# Designing a Minibinder for Ferrous Iron Transport Protein A

An arginine on a helix stands out at this site, offering both a charged tip for hydrogen bonds and a long stem to lean against. Nearby lie strands rich in nonpolar side chains. The target is ferrous iron transport protein A from the Terrabacteria group, possibly a single domain of it, and the binder has 83 residues.

Target sequence: MSGPATAQGDFRLSDLRSGETGVVLRLEVDGDQRRRLMDLGLIPGTEVTAELVSPLGDPVAYRVRGSLIALRRDQARLIVIRREADREDEE

Starting binder: MTFEEFIKYKLAPVWLLAEIEKKEDAEEKIKEYIEILEENGFSKEELLNYLEKLPSNIKAASGEGGYYIDSKEELIELIKKVQ

A model of the two together, with the target as the first chain:
């Protein structure tokens, strides 16, 4: 039985804790902001790691293909990821 | 605390990039950043040396009106312009 449709199974990049890694599945944003995020390397299939959290907790710096990219939580929230912990095999 | 520890955990240059949302704000934001460095016993030259040696690029997604600093080299040039 599936859970609530809006949040079921979807982790957001903003959900990563420091040191955690995910893989981008899709971007839920259109237009110039989508283009900018894709230009930064946030495209489906790309591995992304939350590396540094600013002193105030926002923004967060993510490692993407060798670059360190600052994203605010309201930007990172638009990026759907698969977290490594969400794989089917548990061990 | 060493400069590298301070930068890594307290004042990463990537967060300076996130604060610069418009070209006209760059000088002011960089001055504020350098003031914080100096208040903590570090220098503009240490920052420039750190950025020169940084093996990866740094970027931010927060631009307005299409303005973005897309490279550490661009940031380095802007910092050098600040007195």
């Amino acid at each position: 039985m599936s859970g609530p449709a809006t949040a079921q199974g979807d982790f957001r990049l903003s959900d990563l804790r420091s040191g955690e890694t995910g893989v981008v599945l899709r971007l839920e944003v259109d237009g110039d902001q989508r283009r900018r995020l894709m230009d930064l390397g946030l495209i489906p299939g790309t591995e992304v790691t939350a590396e540094l959290v600013s002193p105030l907790g926002d923004p967060v710096a993510y490692r993407v293909r060798g670059s360190l990219i600052a994203l605010r939580r309201d930007q990172a929230r638009l990026i759907v990821i698969r977290r490594e912990a969400d794989r089917e095999d548990e061990e | 605390m060493t400069f590298e520890e301070f930068i890594k955990y307290k004042l990463a240059p990537v967060w300076l990039l996130a604060e610069i949302e418009k070209k006209e704000d760059a000088e002011e934001k960089i001055k504020e950043y350098i003031e914080i460095l100096e208040e903590n016993g570090f220098s503009k030259e240490e920052l420039l040396n750190y950025l020169e040696k940084l093996p990866s690029n740094i970027k931010a997604a927060s631009g307005e009106g299409g303005y973005y600093i897309d490279s550490k080299e661009e940031l380095i040039e802007l910092i050098k312009k600040v007195q």

The arginine is target R36. At the start, binder V14 and W15 rest on the target's strands, while binder N57, K59 and A61 pair their backbone with that of target L68 and A70.

All structures and outcomes here are computed, not measured. Each variant is compared with the template, the best design so far.

## 1. L11G and A60S

Binder loop residue L11 has no lasting target contact, and binder A60 only grazes target A70. How does affinity respond to L11G with A60S?

Prediction: Affinity holds about steady, and the template stays.

Neither new residue settles against the target. Binder A61 loses its backbone hydrogen bond to target A70, apparently at little cost.

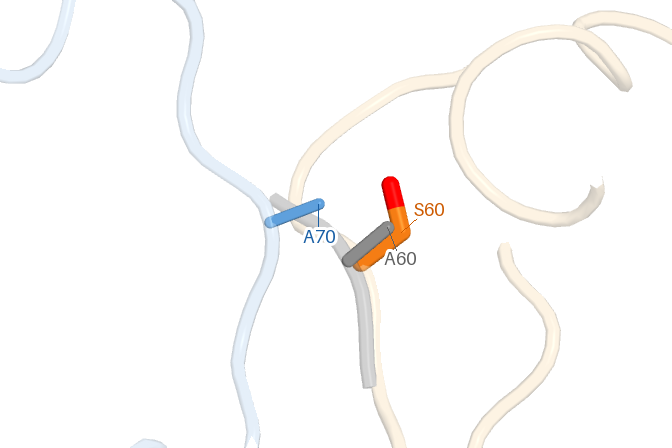
Binder change A60S near target A70, with the old side chain gray, the new one orange and the target blue. The close-ups each come from a single predicted structure, whose polar contacts are dashed; a bond that most other predictions lack is treated as absent in the text.

## 2. S56V and A60S

In the binder's loop, S56 hydrogen-bonds to target R63 and touches target G66, while A60 brushes target A70. Do S56V and A60S do anything to binding?

Prediction: Yes, they strengthen it, and both enter the template.

V56 lies against target S67 and L68. The backbones of binder S60 and I69 hydrogen-bond to target R36, though binder A61 loses its bond to target A70. Valine plausibly suits the nonpolar leucine, but either change could be responsible.

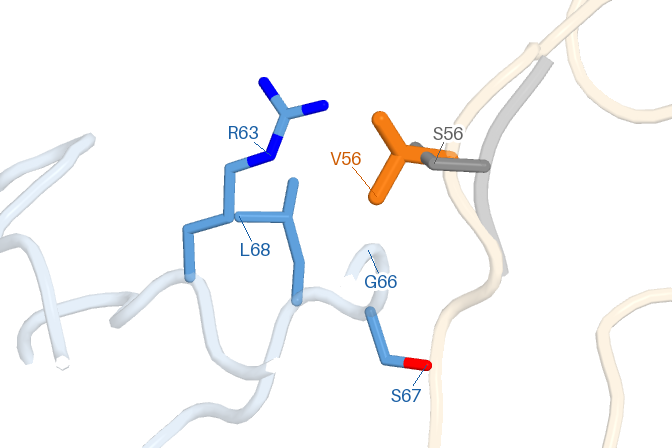
Binder change S56V beside target R63, G66, S67 and L68.

## 3. E19F and D70P

E19, on the binder's second helix, just reaches target R72, and binder loop residue D70 forms a salt bridge with target R36. What happens to binding with E19F and D70P?

Prediction: Binding probably deteriorates sharply, so neither change is kept.

No reliable bound arrangement emerges. Proline removes the charge and restricts the backbone, while phenylalanine puts a greasy ring near an arginine; either might do the damage.

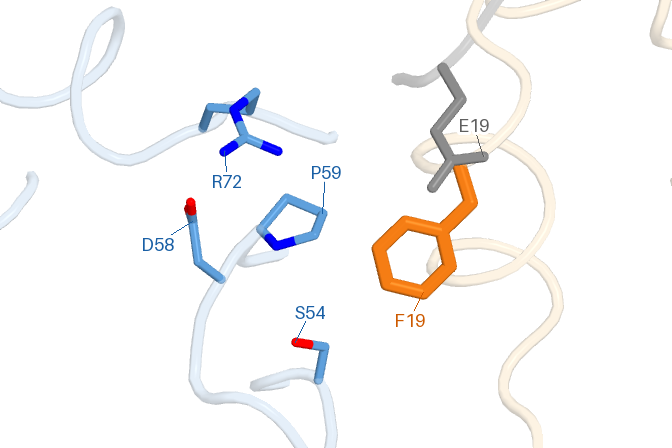
Binder change E19F with target S54, D58, P59 and R72.

## 4. P55K and G65N

Binder loop residues P55 and G65 make no sustained contact with the target. Should we expect P55K and G65N to leave binding intact, or alter it?

Prediction: They alter it for the better, and both carry forward.

Neither new residue engages the target. Elsewhere, binder W15 gains a hydrogen bond to the backbone of target L52, and binder I69 loses its bond to target R36. The loop may settle differently, but the contacts offer no clear explanation.

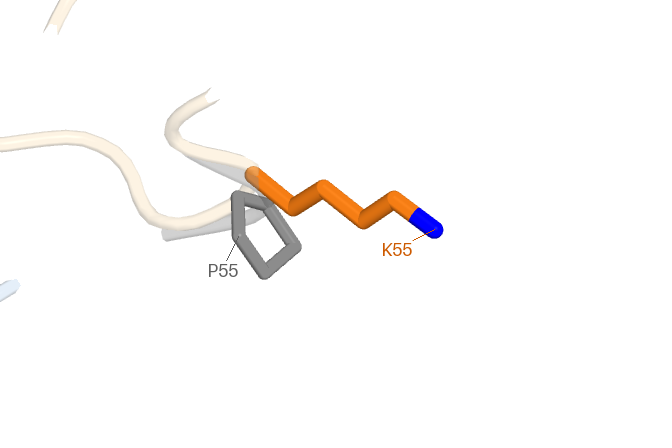
Binder change P55K, with no target residue close enough to draw.

## 5. L17A

L17 sits on the binder's second helix without a regular partner on the target. Suppose we are deciding whether to order L17A: does it bind better or worse than the template?

Prediction: Better, and L17A joins the template.

A17 has no partner either, but binder W15 now also reaches target V60, A61 and A70, giving up its hydrogen bond to target L52 and its contact with target P55. Binder A18 loses a backbone bond to target R72. A smaller side chain may let the helix seat its tryptophan more snugly.

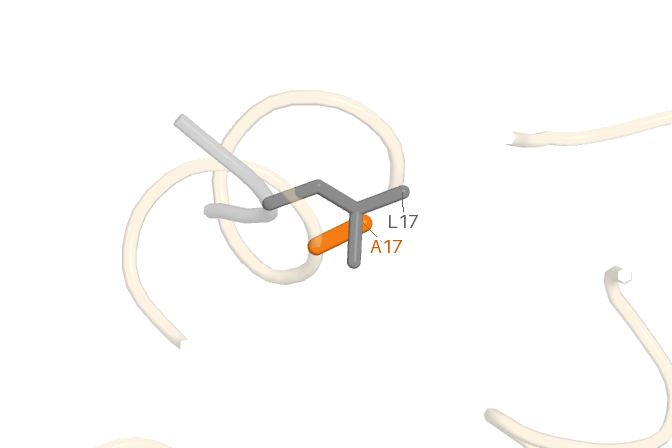
Binder change L17A, with no target residue within drawing distance.

## 6. S60R and Y68E

Both binder loop positions meet target R36, S60 through a backbone hydrogen bond and Y68 by leaning on it. Do S60R and Y68E make the association less stable?

Prediction: Yes, far less stable, and the template stands.

The complex cannot be modelled with confidence. An added arginine could repel target R36, and glutamate, despite its complementary charge, removes the aromatic surface. These effects cannot be separated here.

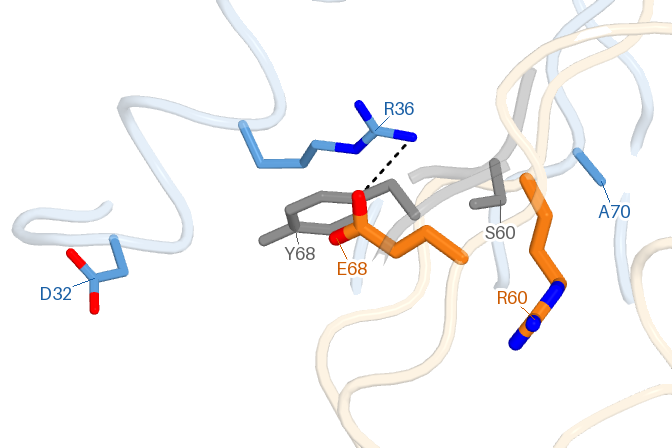
Binder changes Y68E and S60R with target D32, R36 and A70.

## 7. W15I

From the binder's second helix, W15 spreads across target L52, V53, S54, P59, V60, A61 and A70. What does W15I do to affinity?

Prediction: Affinity falls, so tryptophan stays.

I15 reaches only target S54 and P59. Isoleucine is nonpolar too, which suggests that this patch needs the breadth of the indole ring as well as its greasiness.

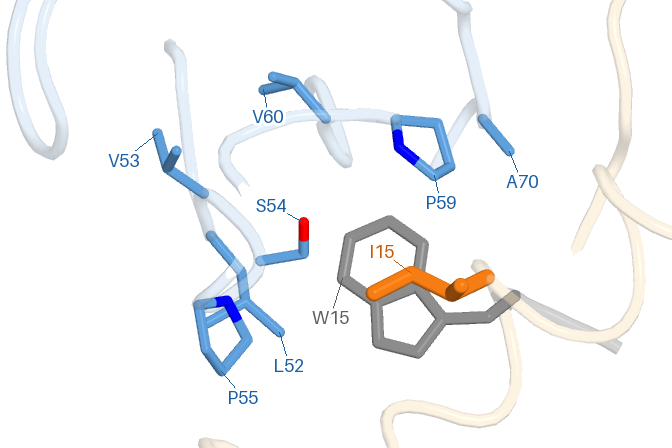
Binder change W15I against target L52, V53, S54, P55, P59, V60 and A70.

## 8. V56I and Y68F

In the current template, binder V56 touches target R63 and L68, and binder Y68 rests on target R36. Do V56I and Y68F affect binding at all?

Prediction: Not really; the pair is about neutral and is not adopted.

I56 adds contact with target G66 and S67, while F68 stays on target R36. Touching more of the target does not necessarily improve predicted binding.

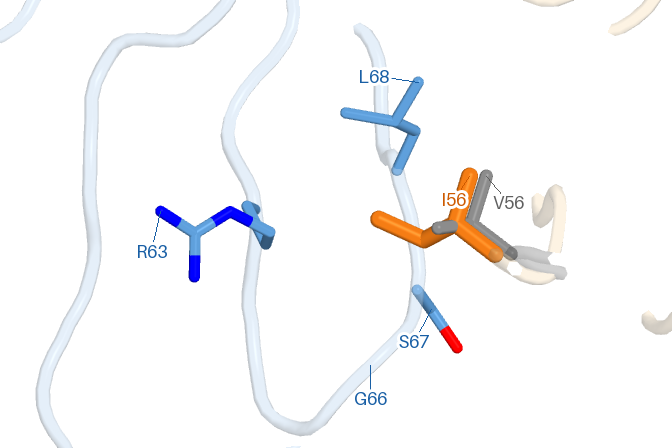
Binder change V56I beside target R63, G66, S67 and L68.

## 9. W15F and K59N

Binder W15 covers the patch around target P59. Binder loop residue K59 touches target L40 and S67 and pairs its backbone with target L68. How does binding fare with W15F and K59N?

Prediction: It probably deteriorates, and both changes are dropped.

F15 meets the same residues as tryptophan. N59 keeps the backbone pairing and target L40 but loses target S67, and binder S62 loses its hydrogen bond to target Q75. The smaller ring, the shorter side chain at 59, or both may fit less closely.

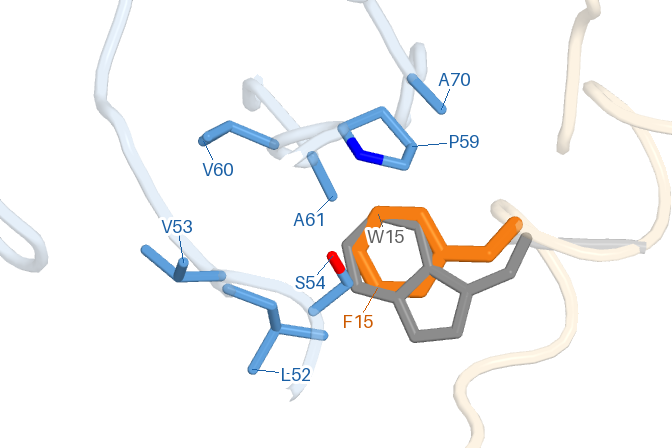
Binder change W15F against target L52, V53, S54, P59, V60, A61 and A70.

## 10. Y68F

Binder Y68 lies against target R36, and phenylalanine differs only in lacking the hydroxyl. Should we expect Y68F alone to leave binding intact, or shift it?

Prediction: It leaves binding essentially intact, and the template keeps tyrosine.

F68 holds the same contact, suggesting that the hydroxyl contributes little and a ring suffices against the arginine.

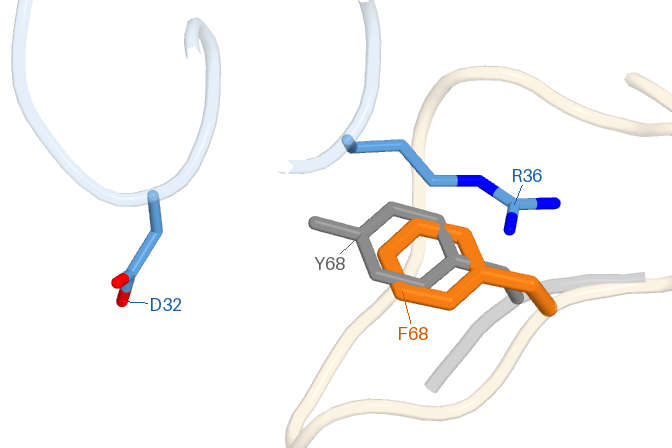
Binder change Y68F near target D32 and R36.

## 11. K59V and A61P

Binder K59 contacts target L40, S67 and L68. In the same loop, binder A61 lightly brushes target R36, L37, L40, I69, A70, L71 and Q75. If we order K59V with A61P, should we expect better or worse binding?

Prediction: Much worse, and the template is unchanged.

V59 retains target L40 and the backbone pairing with target L68, but not target S67. P61 presses on target I69 and L71, and the bond from binder S62 to target Q75 disappears. Proline lacks a backbone NH and may distort the loop, though valine could share the blame.

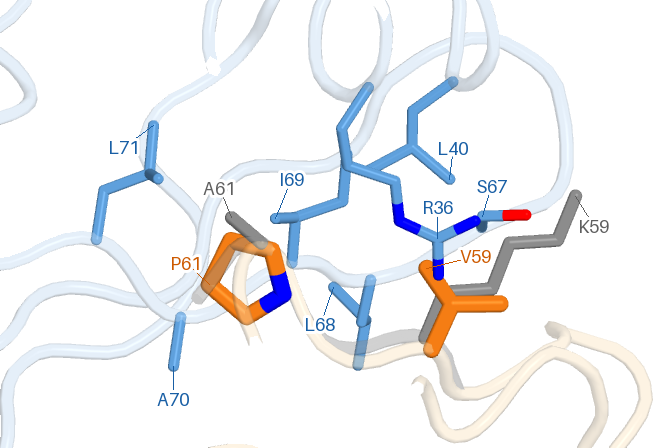
Binder changes K59V and A61P among target R36, L40, S67, L68, I69, A70 and L71.

## 12. A61W and I69Q

Binder A61 sits lightly between the target's helices and strand, while the backbone of binder loop residue I69 hydrogen-bonds to target R36. Do A61W and I69Q destabilize the association?

Prediction: Yes, severely, and neither is retained.

There is no dependable model of the contacts. Tryptophan may be too large for the space alanine occupies, and glutamine may unsettle the loop beside the arginine.

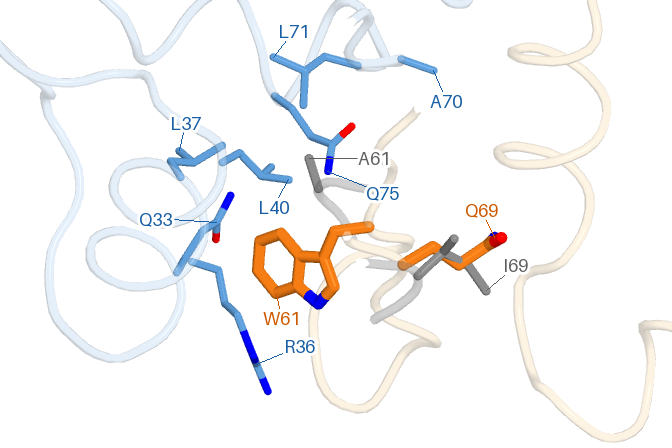
Binder changes A61W and I69Q with target Q33, R36, L37, L40, A70, L71 and Q75.

## 13. W15H

Binder W15 spans the largely nonpolar surface that includes target L52, P59 and A70. Which way, if any, does W15H move affinity?

Prediction: Affinity falls steeply, and W15 remains.

H15 touches only target S54 and P59, hydrogen-bonding to the latter's backbone, and binder S62 loses its bond to target Q75. The new hydrogen bond apparently cannot repay the coverage lost with a smaller, more polar ring.

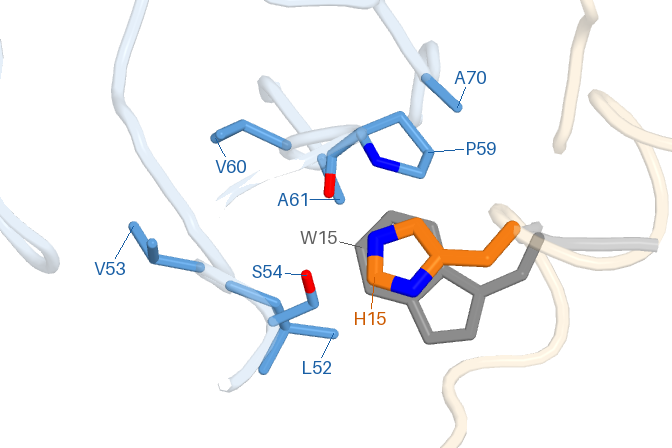
Binder change W15H against target L52, V53, S54, P59, V60, A61 and A70.

## 14. L11G and D70N

Binder L11 has no persistent target contact, and binder D70 holds its salt bridge with target R36. Do L11G and D70N make any difference to binding?

Prediction: Yes, they strengthen it greatly, and this variant becomes the template.

N70 hydrogen-bonds to target R36, so a negative charge seems unnecessary there. G11 makes no contact itself, but binder Y9 and K10 now rest on target P55, perhaps because glycine lets their loop bend closer. L11G is about neutral alongside A60S in an earlier template, but neither present change is tested alone, so the credit stays with the pair.

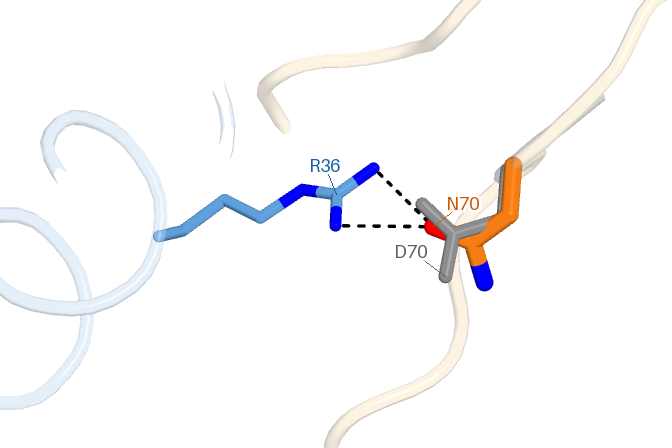
Binder change D70N beside target R36.

## 15. K8L and A61M

K8, on the binder's first helix, skims target L52, and binder A61 makes only glancing contact around target L37 and L71. What becomes of binding with K8L and A61M?

Prediction: It probably deteriorates a great deal, so the template stays.

L8 still only skims target L52. M61 presses against target Q33, R36, L37, L71 and Q75, with a backbone hydrogen bond to that arginine, yet binder Y9 and K10 leave target P55. Accommodating methionine may displace the binder, although K8L could also disturb its neighbours.

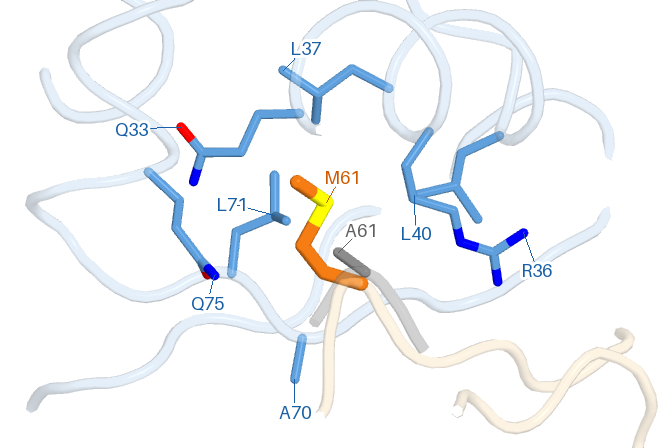
Binder change A61M among target Q33, R36, L37, L40, A70, L71 and Q75.

## 16. W15Y and S60N

Binder W15 covers its broad patch on the target's strands, and the backbone of binder S60 bonds to target R36. Should W15Y with S60N preserve binding, or alter it?

Prediction: They alter it much for the worse, and neither is kept.

N60 preserves the backbone bond. Y15 hydrogen-bonds to the backbone of target S54 but covers only target S54, P59 and A70. Binder Y9 and K10 lose target P55, and binder V14 loses target A61. Poorer nonpolar coverage is a plausible cause, though S60N may contribute.

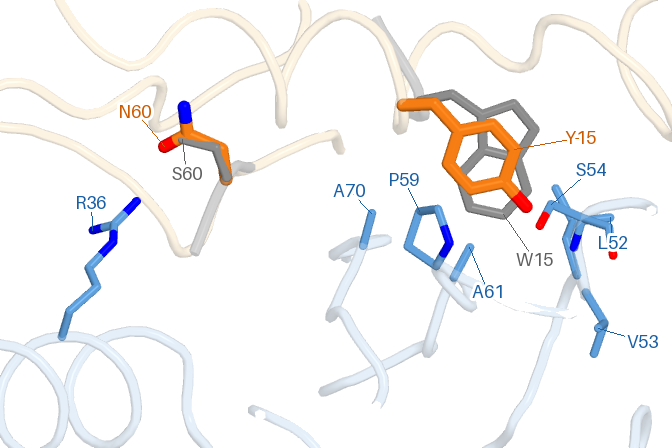
Binder changes W15Y and S60N with target R36, L52, V53, S54, P59, A61 and A70.

## What the target wants

The best design is variant 14, carrying L11G, L17A, P55K, S56V, A60S, G65N and D70N. It is predicted to bind far better than the starting binder, and its interface is modelled with confidence.

Final binder: MTFEEFIKYKGAPVWLAAEIEKKEDAEEKIKEYIEILEENGFSKEELLNYLEKLKVNIKSASGENGYYINSKEELIELIKKVQ

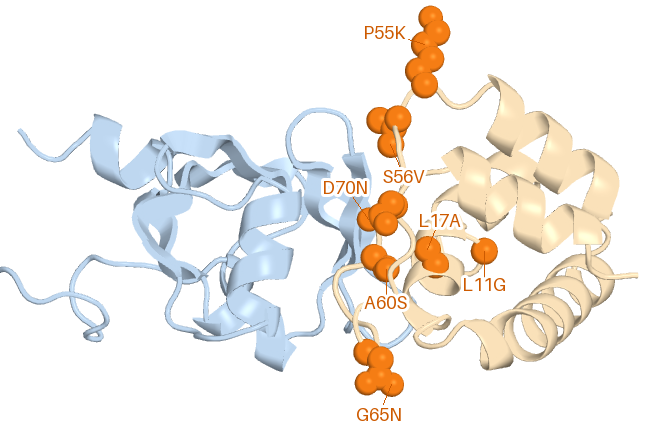
The whole final complex, with the target pale blue, the binder pale orange and side chains that differ from the start as orange spheres.

The predictions favor tryptophan at binder position 15, spread over the patch around target P59, with binder V14 alongside on target A61, L68, I69 and A70. Isoleucine and histidine each weaken predicted binding, as do the paired variants containing phenylalanine or tyrosine. Nearby, alanine is preferred to leucine at binder position 17, and the best design has glycine at 11, with Y9 and K10 against target P55.

Along the target's strand, the favored binder pairs the backbone of N57 and K59 with target L68 and places a branched nonpolar residue at 56. Binder S62 hydrogen-bonds to target R72 and Q75. Binder position 61 seems best left as alanine, since variants with proline, methionine or tryptophan all fare far worse, though each carries a second change.

Around target R36, the predictions favor backbone hydrogen bonds from binder S60 and I69, an aromatic ring at 68 and, in company with G11, a neutral asparagine at 70. They disfavor the pairs that put arginine at 60 with glutamate at 68, or proline at 70 with phenylalanine at 19.